User: An aspartate sits in a loop of my target, an ester cyclase from Alphaproteobacteria, with a proline beside it and a leucine nearby. An 80-residue minibinder is modelled against this site.

Target sequence: MTPAELVEGLYADCLNKRQLDRLDEYLAPGFVGANGENGPEGFRRTIERMVTAFPDLQFEIEDLFAADDKVCLRWRFRAAQLGPLAGVAATGKMVVQEGIAIYHASDGKLSRAWLQVDRLGVLQQIGAVTL

Starting binder: GYTIRVSIVPEQNSDDKWNVYAYLEDDDGDARLIARAVLDPKENKLIFEDEESEADLSEETRRYIKLQALNQYNYYAPSQ

Here is the predicted structure of the unmutated complex.
């Protein structure tokens, strides 16, 4: 798979389909995530925390482009907060979250990720922070 | 007014079960969860997780939730 196909498949075919036992098809054993996640299992735990907070989340790919071994992905989702998030108990509120991730590919798998998300915007939407 | 929005997602690492969420959504886009269920499409069965929530729904609403869940399943599921 090309680097772009790896990232596209990770989101559309693995994460959105909740096929988390297949993460090692996309992520290298030595994968380092944006928050220090180690390997496919570290990434799985991050995804499981997100799914606990937003059980029906579905990532939408807004932009995807690649150059050599790097892929930039802009994603968003719209989902209800039905579990705890950052110490905030479930509110039932609909949340739109957007993010930008950069992935590096090596030896046919993803080896590293960077992530920026609008954390303040999510907290505002669930009422944890007021303007 | 209000509309009922239904969403489904595959159960994690499952090949035959789907989690179903039904929301009552107002014109402002605010949504309140009114039901959680599990869809078994092979058995054509929707099982609500909470009898109290199920009992609060009319038969027409329960049928609508099932039909919307099946419709979405048929749209997203791989062809057999």
């Amino acid at each position: 798979m090309t680097p772009a196909e790896l990232v596209e498949g990770l989101y559309a075919d693995c994460l959105n389909k909740r096929q988390l036992d297949r993460l090692d098809e996309y992520l290298a054993p030595g994968f380092v995530g944006a928050n220090g996640e180690n390997g496919p299992e570290g990434f799985r735990r991050t995804i499981e925390r997100m799914v606990t907070a937003f059980p029906d989340l579905q990532f939408e790919i807004e932009d995807l482009f690649a150059a050599d071994d790097k892929v930039c992905l802009r994603w968003r989702f719209r989902a209800a907060q039905l579990g705890p998030l950052a110490g905030v108990a479930a509110t039932g509120k609909m949340v739109v979250q957007e993010g930008i991730a950069i992935y590096h590919a090596s030896d046919g798998k993803l080896s590293r990720a960077w992530l920026q998300v609008d954390r303040l915007g999510v907290l505002q939407q669930i009422g944890a922070v007021t303007l | 007014g209000y509309t009922i929005r239904v969403s489904i997602v595959p159960e994690q690492n499952s090949d035959d079960k789907w989690n179903v969420y039904a929301y009552l959504e107002d014109d402002d886009g605010d949504a309140r969860l009114i039901a959680r269920a599990v869809l078994d499409p092979k058995e054509n069965k929707l099982i609500f997780e909470d009898e109290e929530s199920e009992a609060d729904l009319s038969e027409e609403t329960r049928r609508y939730i099932k039909l919307q869940a099946l419709n979405q399943y048929n749209y997203y599921a791989p062809s057999q």

How do they meet?

Model: The structures and binding effects here are all inferred by computation, not observed. The binder's sheet covers that aspartate, target D56, along with P55, R78, L82 and M94, while a binder loop reaches target R18 through D21. Substitutions are always in the binder, and each variant is compared with the parent sequence, the best design so far.

User: What do R5W and V9I do?

Model: Binder R5 rests on target M94, near the like charge of R78, and binder V9 touches target D56 and Q58. The variant is a poorer predicted binder. No reliable pose emerges, so whether either bulkier side chain fits badly is unclear.

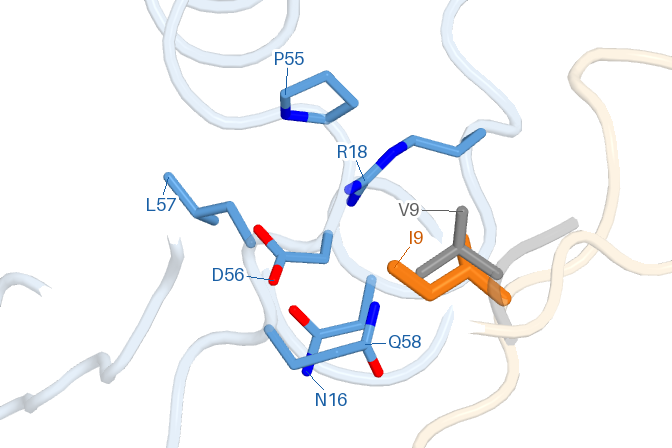
V9I near target R18, D56 and Q58, with the old side chain gray, the new one orange and target residues blue. The close-ups each come from a single predicted structure, whose polar contacts are dashed; the discussion ignores those that don't recur across predictions.

User: And S7R with Y21F?

Model: Binder S7, on the first strand, hydrogen bonds to target D56. Binder Y21, on the second, lies against target P55, D56 and L82. Predicted affinity is higher, and this becomes the parent sequence. The arginine lies along D56 and hydrogen bonds to the target backbone at D56 and R78, while phenylalanine keeps the ring's contacts. The backbone of binder G29 also bonds to R78. Arginine's reach and multiple donors probably help, though the two substitutions arrive together.

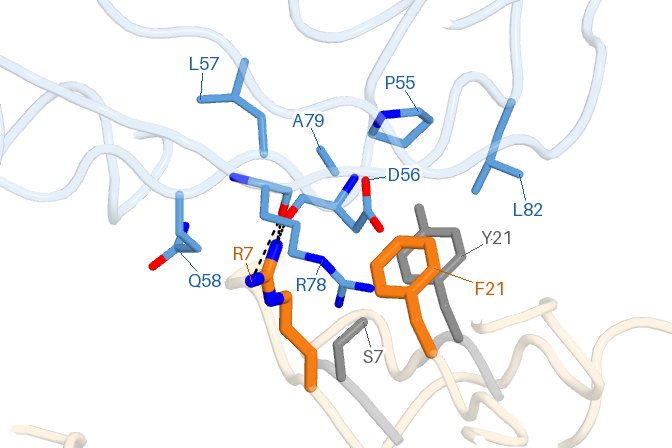
Y21F and S7R beside target P55, D56, R78 and L82.

User: What about R7S with K17E?

Model: Binder R7 makes those backbone bonds, whereas binder K17, in a loop, has no lasting target contact. The modelled interaction gets weaker. Serine only grazes target D56. Since F21 remains, this suggests that the arginine matters, although the charge reversal could contribute.

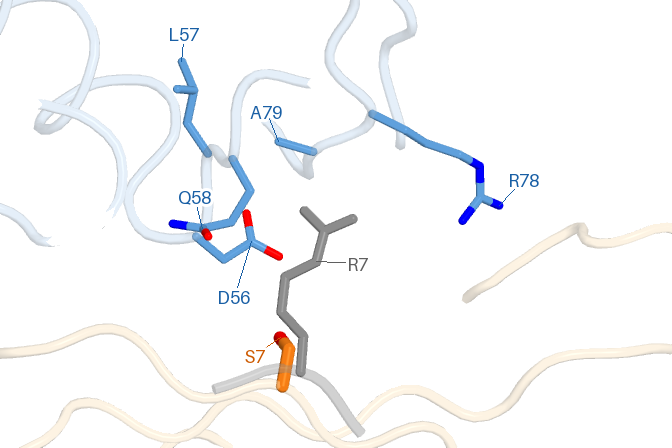
R7S near target D56, Q58 and R78.

User: How do R7K and Y23W fare?

Model: Binder R7 bridges target D56 and R78, and binder Y23, on the second strand, hydrogen bonds to D56 and touches target M94. The pair is predicted to destabilize the complex. Lysine keeps the backbone bonds and tryptophan still meets M94, but the tyrosine's bond to D56 is gone, which is the likeliest cost.

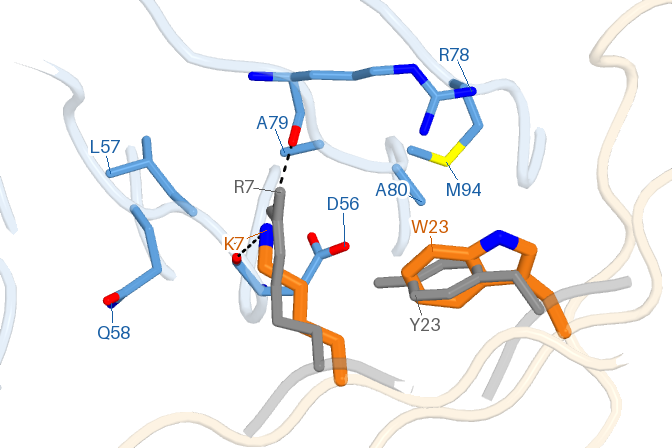
R7K and Y23W with target D56, Q58, R78 and M94.

User: Suppose the substitutions are Y23Q and E25Q.

Model: Binder Y23 bonds to target D56, and its strand neighbor E25 forms a salt bridge with target R78. Predicted affinity is far lower. The model settles on no dependable arrangement, plausibly because an aromatic ring and a charge pair disappear together.

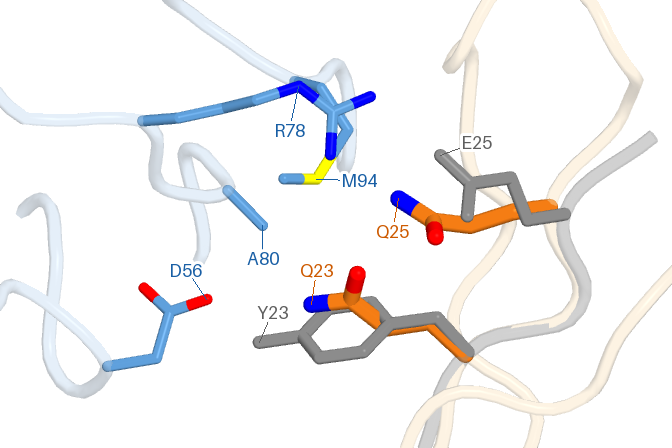
Y23Q and E25Q laid onto the parent's pose, near target D56, R78 and M94.

User: What happens with F21D and E25D?

Model: Binder F21 covers target P55, D56 and L82, while binder E25 pairs with target R78. This is a much poorer predicted binder, with uncertain placement. Aspartate at 21 would replace a nonpolar cover with negative charge beside D56, and the shorter acid at 25 may not reach its partner.

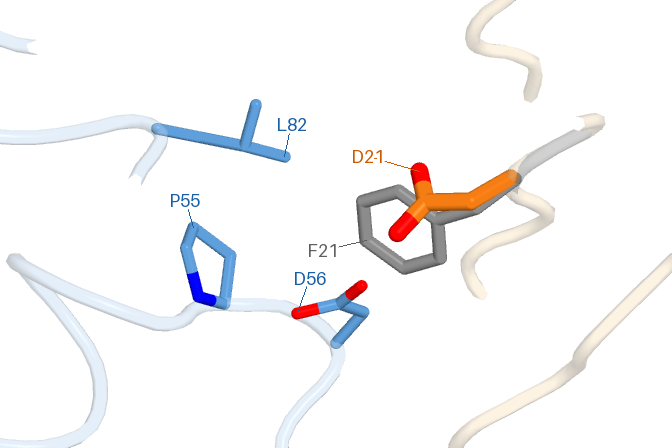
F21D laid onto the parent's pose, beside target P55, D56 and L82.

User: And Q12M with Y23P?

Model: Binder Q12, in the loop, touches target L20 and hydrogen bonds to E48; binder Y23 meets target D56 and M94. Predicted affinity is lower. Methionine lies against target R18 and L20, but proline makes no persistent contact, and binder R7 trades its backbone bonds for a salt bridge with D56. Proline may both remove the tyrosine's contribution and distort the strand.

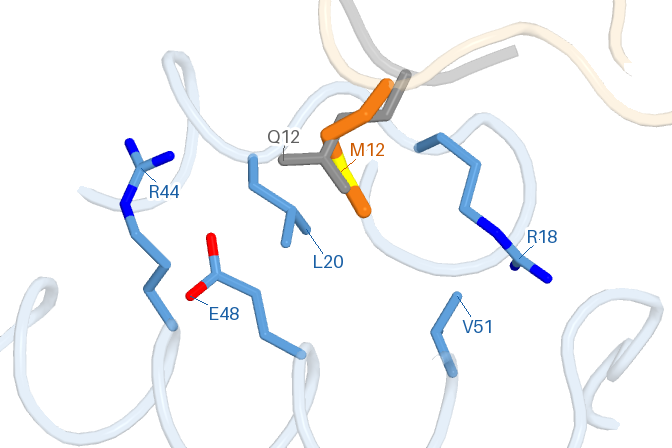
Q12M among target R18, L20 and E48.

User: What of Y23I and R36F?

Model: Binder Y23 offers its hydroxyl to target D56, while binder R36, on the third strand, just brushes target P55 and L82. The modelled interaction gets much weaker. New contacts cannot be assigned reliably. Isoleucine cannot supply the tyrosine's hydrogen bond, but the phenylalanine may share the blame.

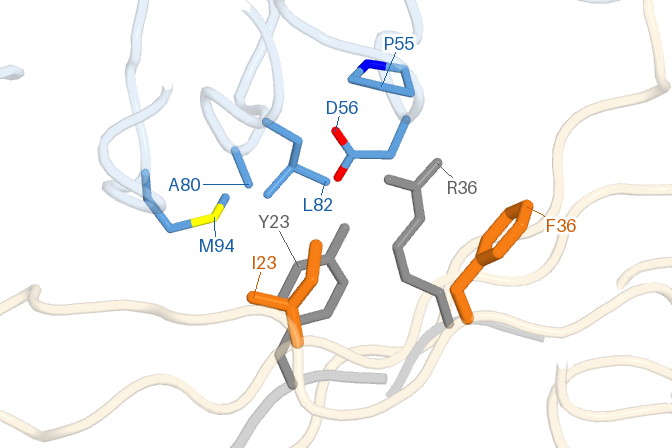
Y23I and R36F with target P55, D56, L82 and M94.

User: How about R7P with A31L?

Model: Binder R7 holds the target backbone, and binder A31, on the third strand, lightly touches target R78 and M94. The variant is a poorer predicted binder. Leucine settles against M94, but proline has no steady partner, and binder E25 loses its salt bridge. The added nonpolar contact apparently cannot repay those losses.

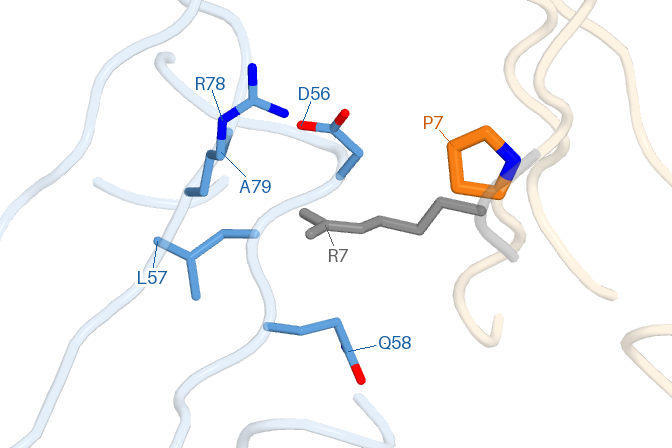
R7P near target D56, Q58 and R78.

User: What follows from R7S and P10D?

Model: Binder R7 bonds to target D56 and R78, and binder P10, further along the strand, rests against target K17. These substitutions are predicted to destabilize the complex greatly, leaving no trustworthy pose. The drop exceeds that of the earlier R7S variant, hinting that replacing the rigid proline has its own cost.

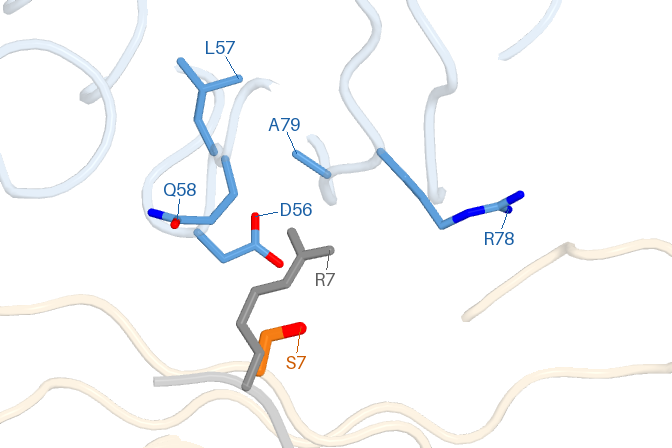
R7S beside target D56, L57 and R78.

User: And R7W with V9H?

Model: Binder R7 lies along target D56, and binder V9 fits against target R18, D56 and Q58. Predicted affinity is much lower. The binding geometry is unresolved, but tryptophan probably cannot reproduce arginine's bridge, and histidine may crowd the valine's space.

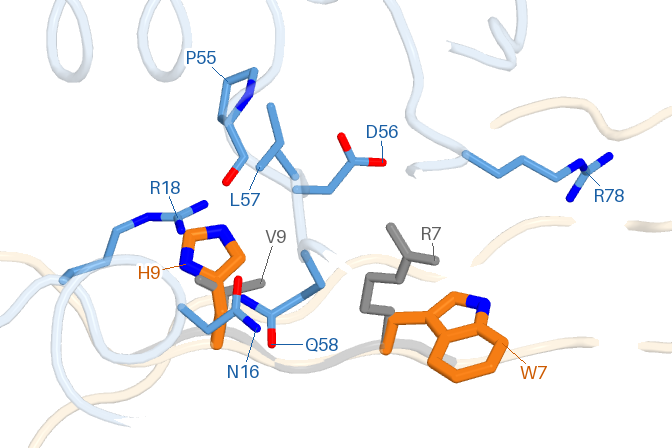
R7W and V9H laid onto the parent's pose, near target R18, D56, Q58 and R78.

User: What do Q12I and R32M give?

Model: Binder Q12 contacts target L20 and E48, while binder R32, on the third strand, has no regular partner. The modelled interaction gets stronger, and both substitutions enter the parent sequence. Isoleucine gives up the E48 bond and nestles against target R18 and L20; methionine makes no steady contact. Binder R7 adds a salt bridge with target D56, and binder Y23 touches target A80. A nonpolar residue plausibly suits the leucine and the arginine's hydrocarbon stem, a benefit that Y23P may have masked for Q12M. Still, neither substitution is isolated.

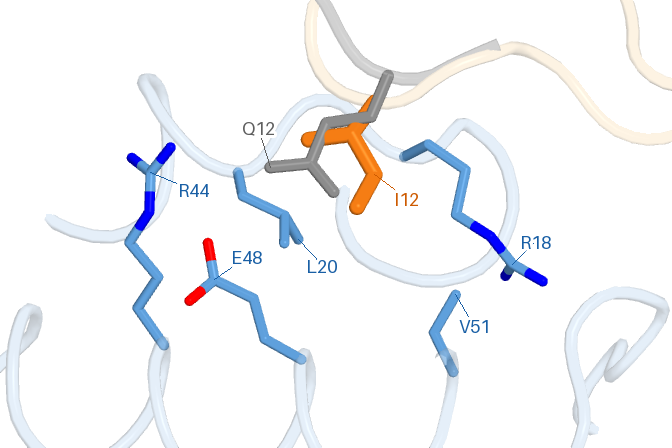
Q12I among target R18, L20 and E48.

User: How do D15P and F21E compare?

Model: Binder D15, in the loop, has no sustained target contact, and binder F21 covers target P55, D56 and L82. The result is a far poorer predicted binder without a clear pose. As with F21D, an acid near D56 is probably repelled, though proline might also bend the loop.

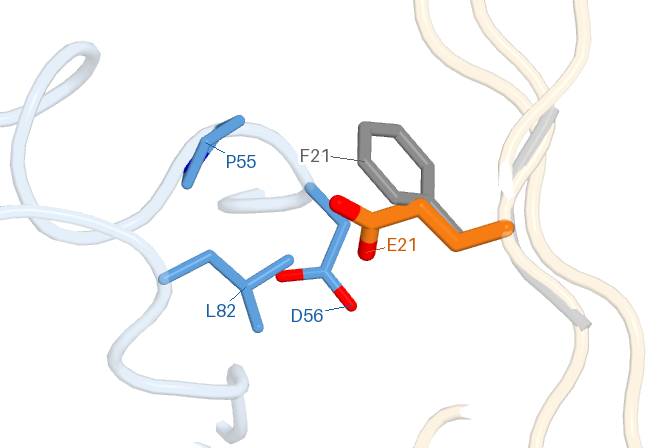
F21E laid onto the parent's pose, beside target P55, D56 and L82.

User: What about N13G and L33D?

Model: Binder N13 pairs backbone to backbone with target R18, and hydrogen bonds to the backbone of L20 and D21 and to D21's side chain. Binder L33 touches target L82. The modelled interaction gets far weaker, and the binder's position is uncertain. Glycine would strip away the side-chain bonds and loosen the loop, while aspartate would put charge against a leucine.

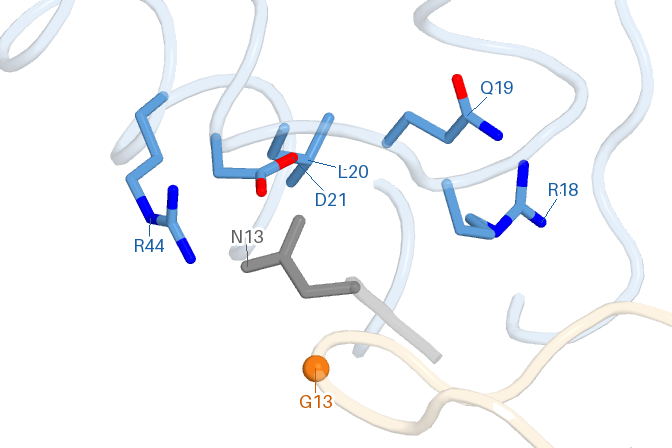
N13G near target R18, L20 and D21.

User: And V9H with N13Y?

Model: Binder V9 touches target R18 and D56, and binder N13 makes that network of loop bonds. Predicted affinity is sharply lower. No convincing pose remains, and either ring may be too large for the space it inherits.

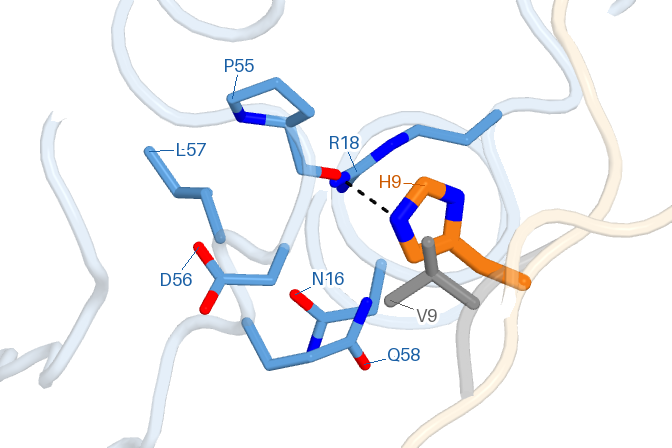
V9H near target R18, D56 and Q58.

User: What happens with L33A and P78A?

Model: Binder L33, on the third strand, leans on target L82; binder P78, in the second helix, has no stable target contact. The pair is predicted to stabilize the complex and is carried forward. Binder A33 forms a backbone-to-backbone hydrogen bond with target G92, binder M32 now meets target G92 and K93, and binder R36 rests on target P55. Binder R7 loses its salt bridge, and Y23 its contact with target A80. A small, uncharged side chain may let the strand approach more closely. The contacts do not explain any contribution from P78A.

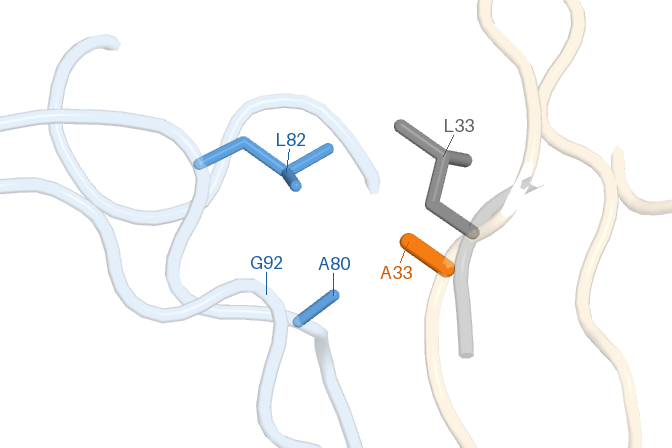
L33A with target A80, L82 and G92.

User: Which design comes out best overall?

Model: The one carrying S7R, Q12I, Y21F, R32M, L33A and P78A. It is a far better predicted binder than the start, and its interface is modelled with confidence.

Its sequence: GYTIRVRIVPEINSDDKWNVFAYLEDDDGDAMAIARAVLDPKENKLIFEDEESEADLSEETRRYIKLQALNQYNYYAASQ

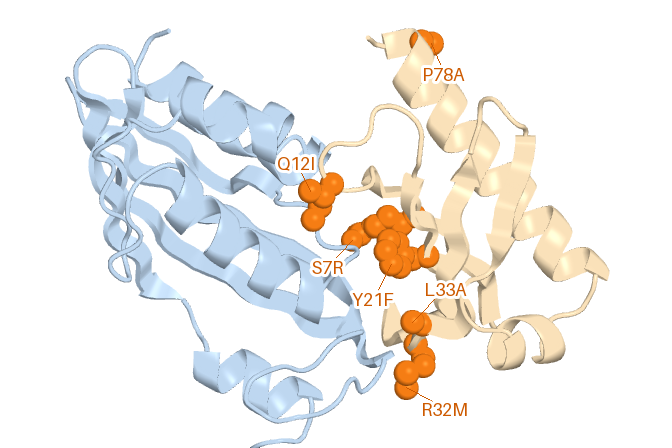
The whole final complex, with the target pale blue, the binder pale orange and side chains that differ from the start as orange spheres.

User: So what does this target want from a binder?

Model: The predictions favor surrounding target D56 with a long, positive hydrogen bond donor at binder position 7, a compact valine at 9, a phenyl ring at 21 that also covers target P55 and L82, and a tyrosine hydroxyl at 23. Around that center, they favor binder E25 opposite target R78, proline at 10, a nonpolar residue at 12 against target R18 and L20, and asparagine at 13 for the loop's hydrogen bonds. On the third strand, methionine at 32 and a small alanine at 33 suit a close approach to target G92.

Because the substitutions come in pairs, each preference is an inference. With that limit, the predictions disfavor acids at binder positions 10, 21 and 33, rings at 7, 9 and 13, proline at strand positions 7 and 23, and changes that give up the hydrogen bonds of binder N13 or Y23.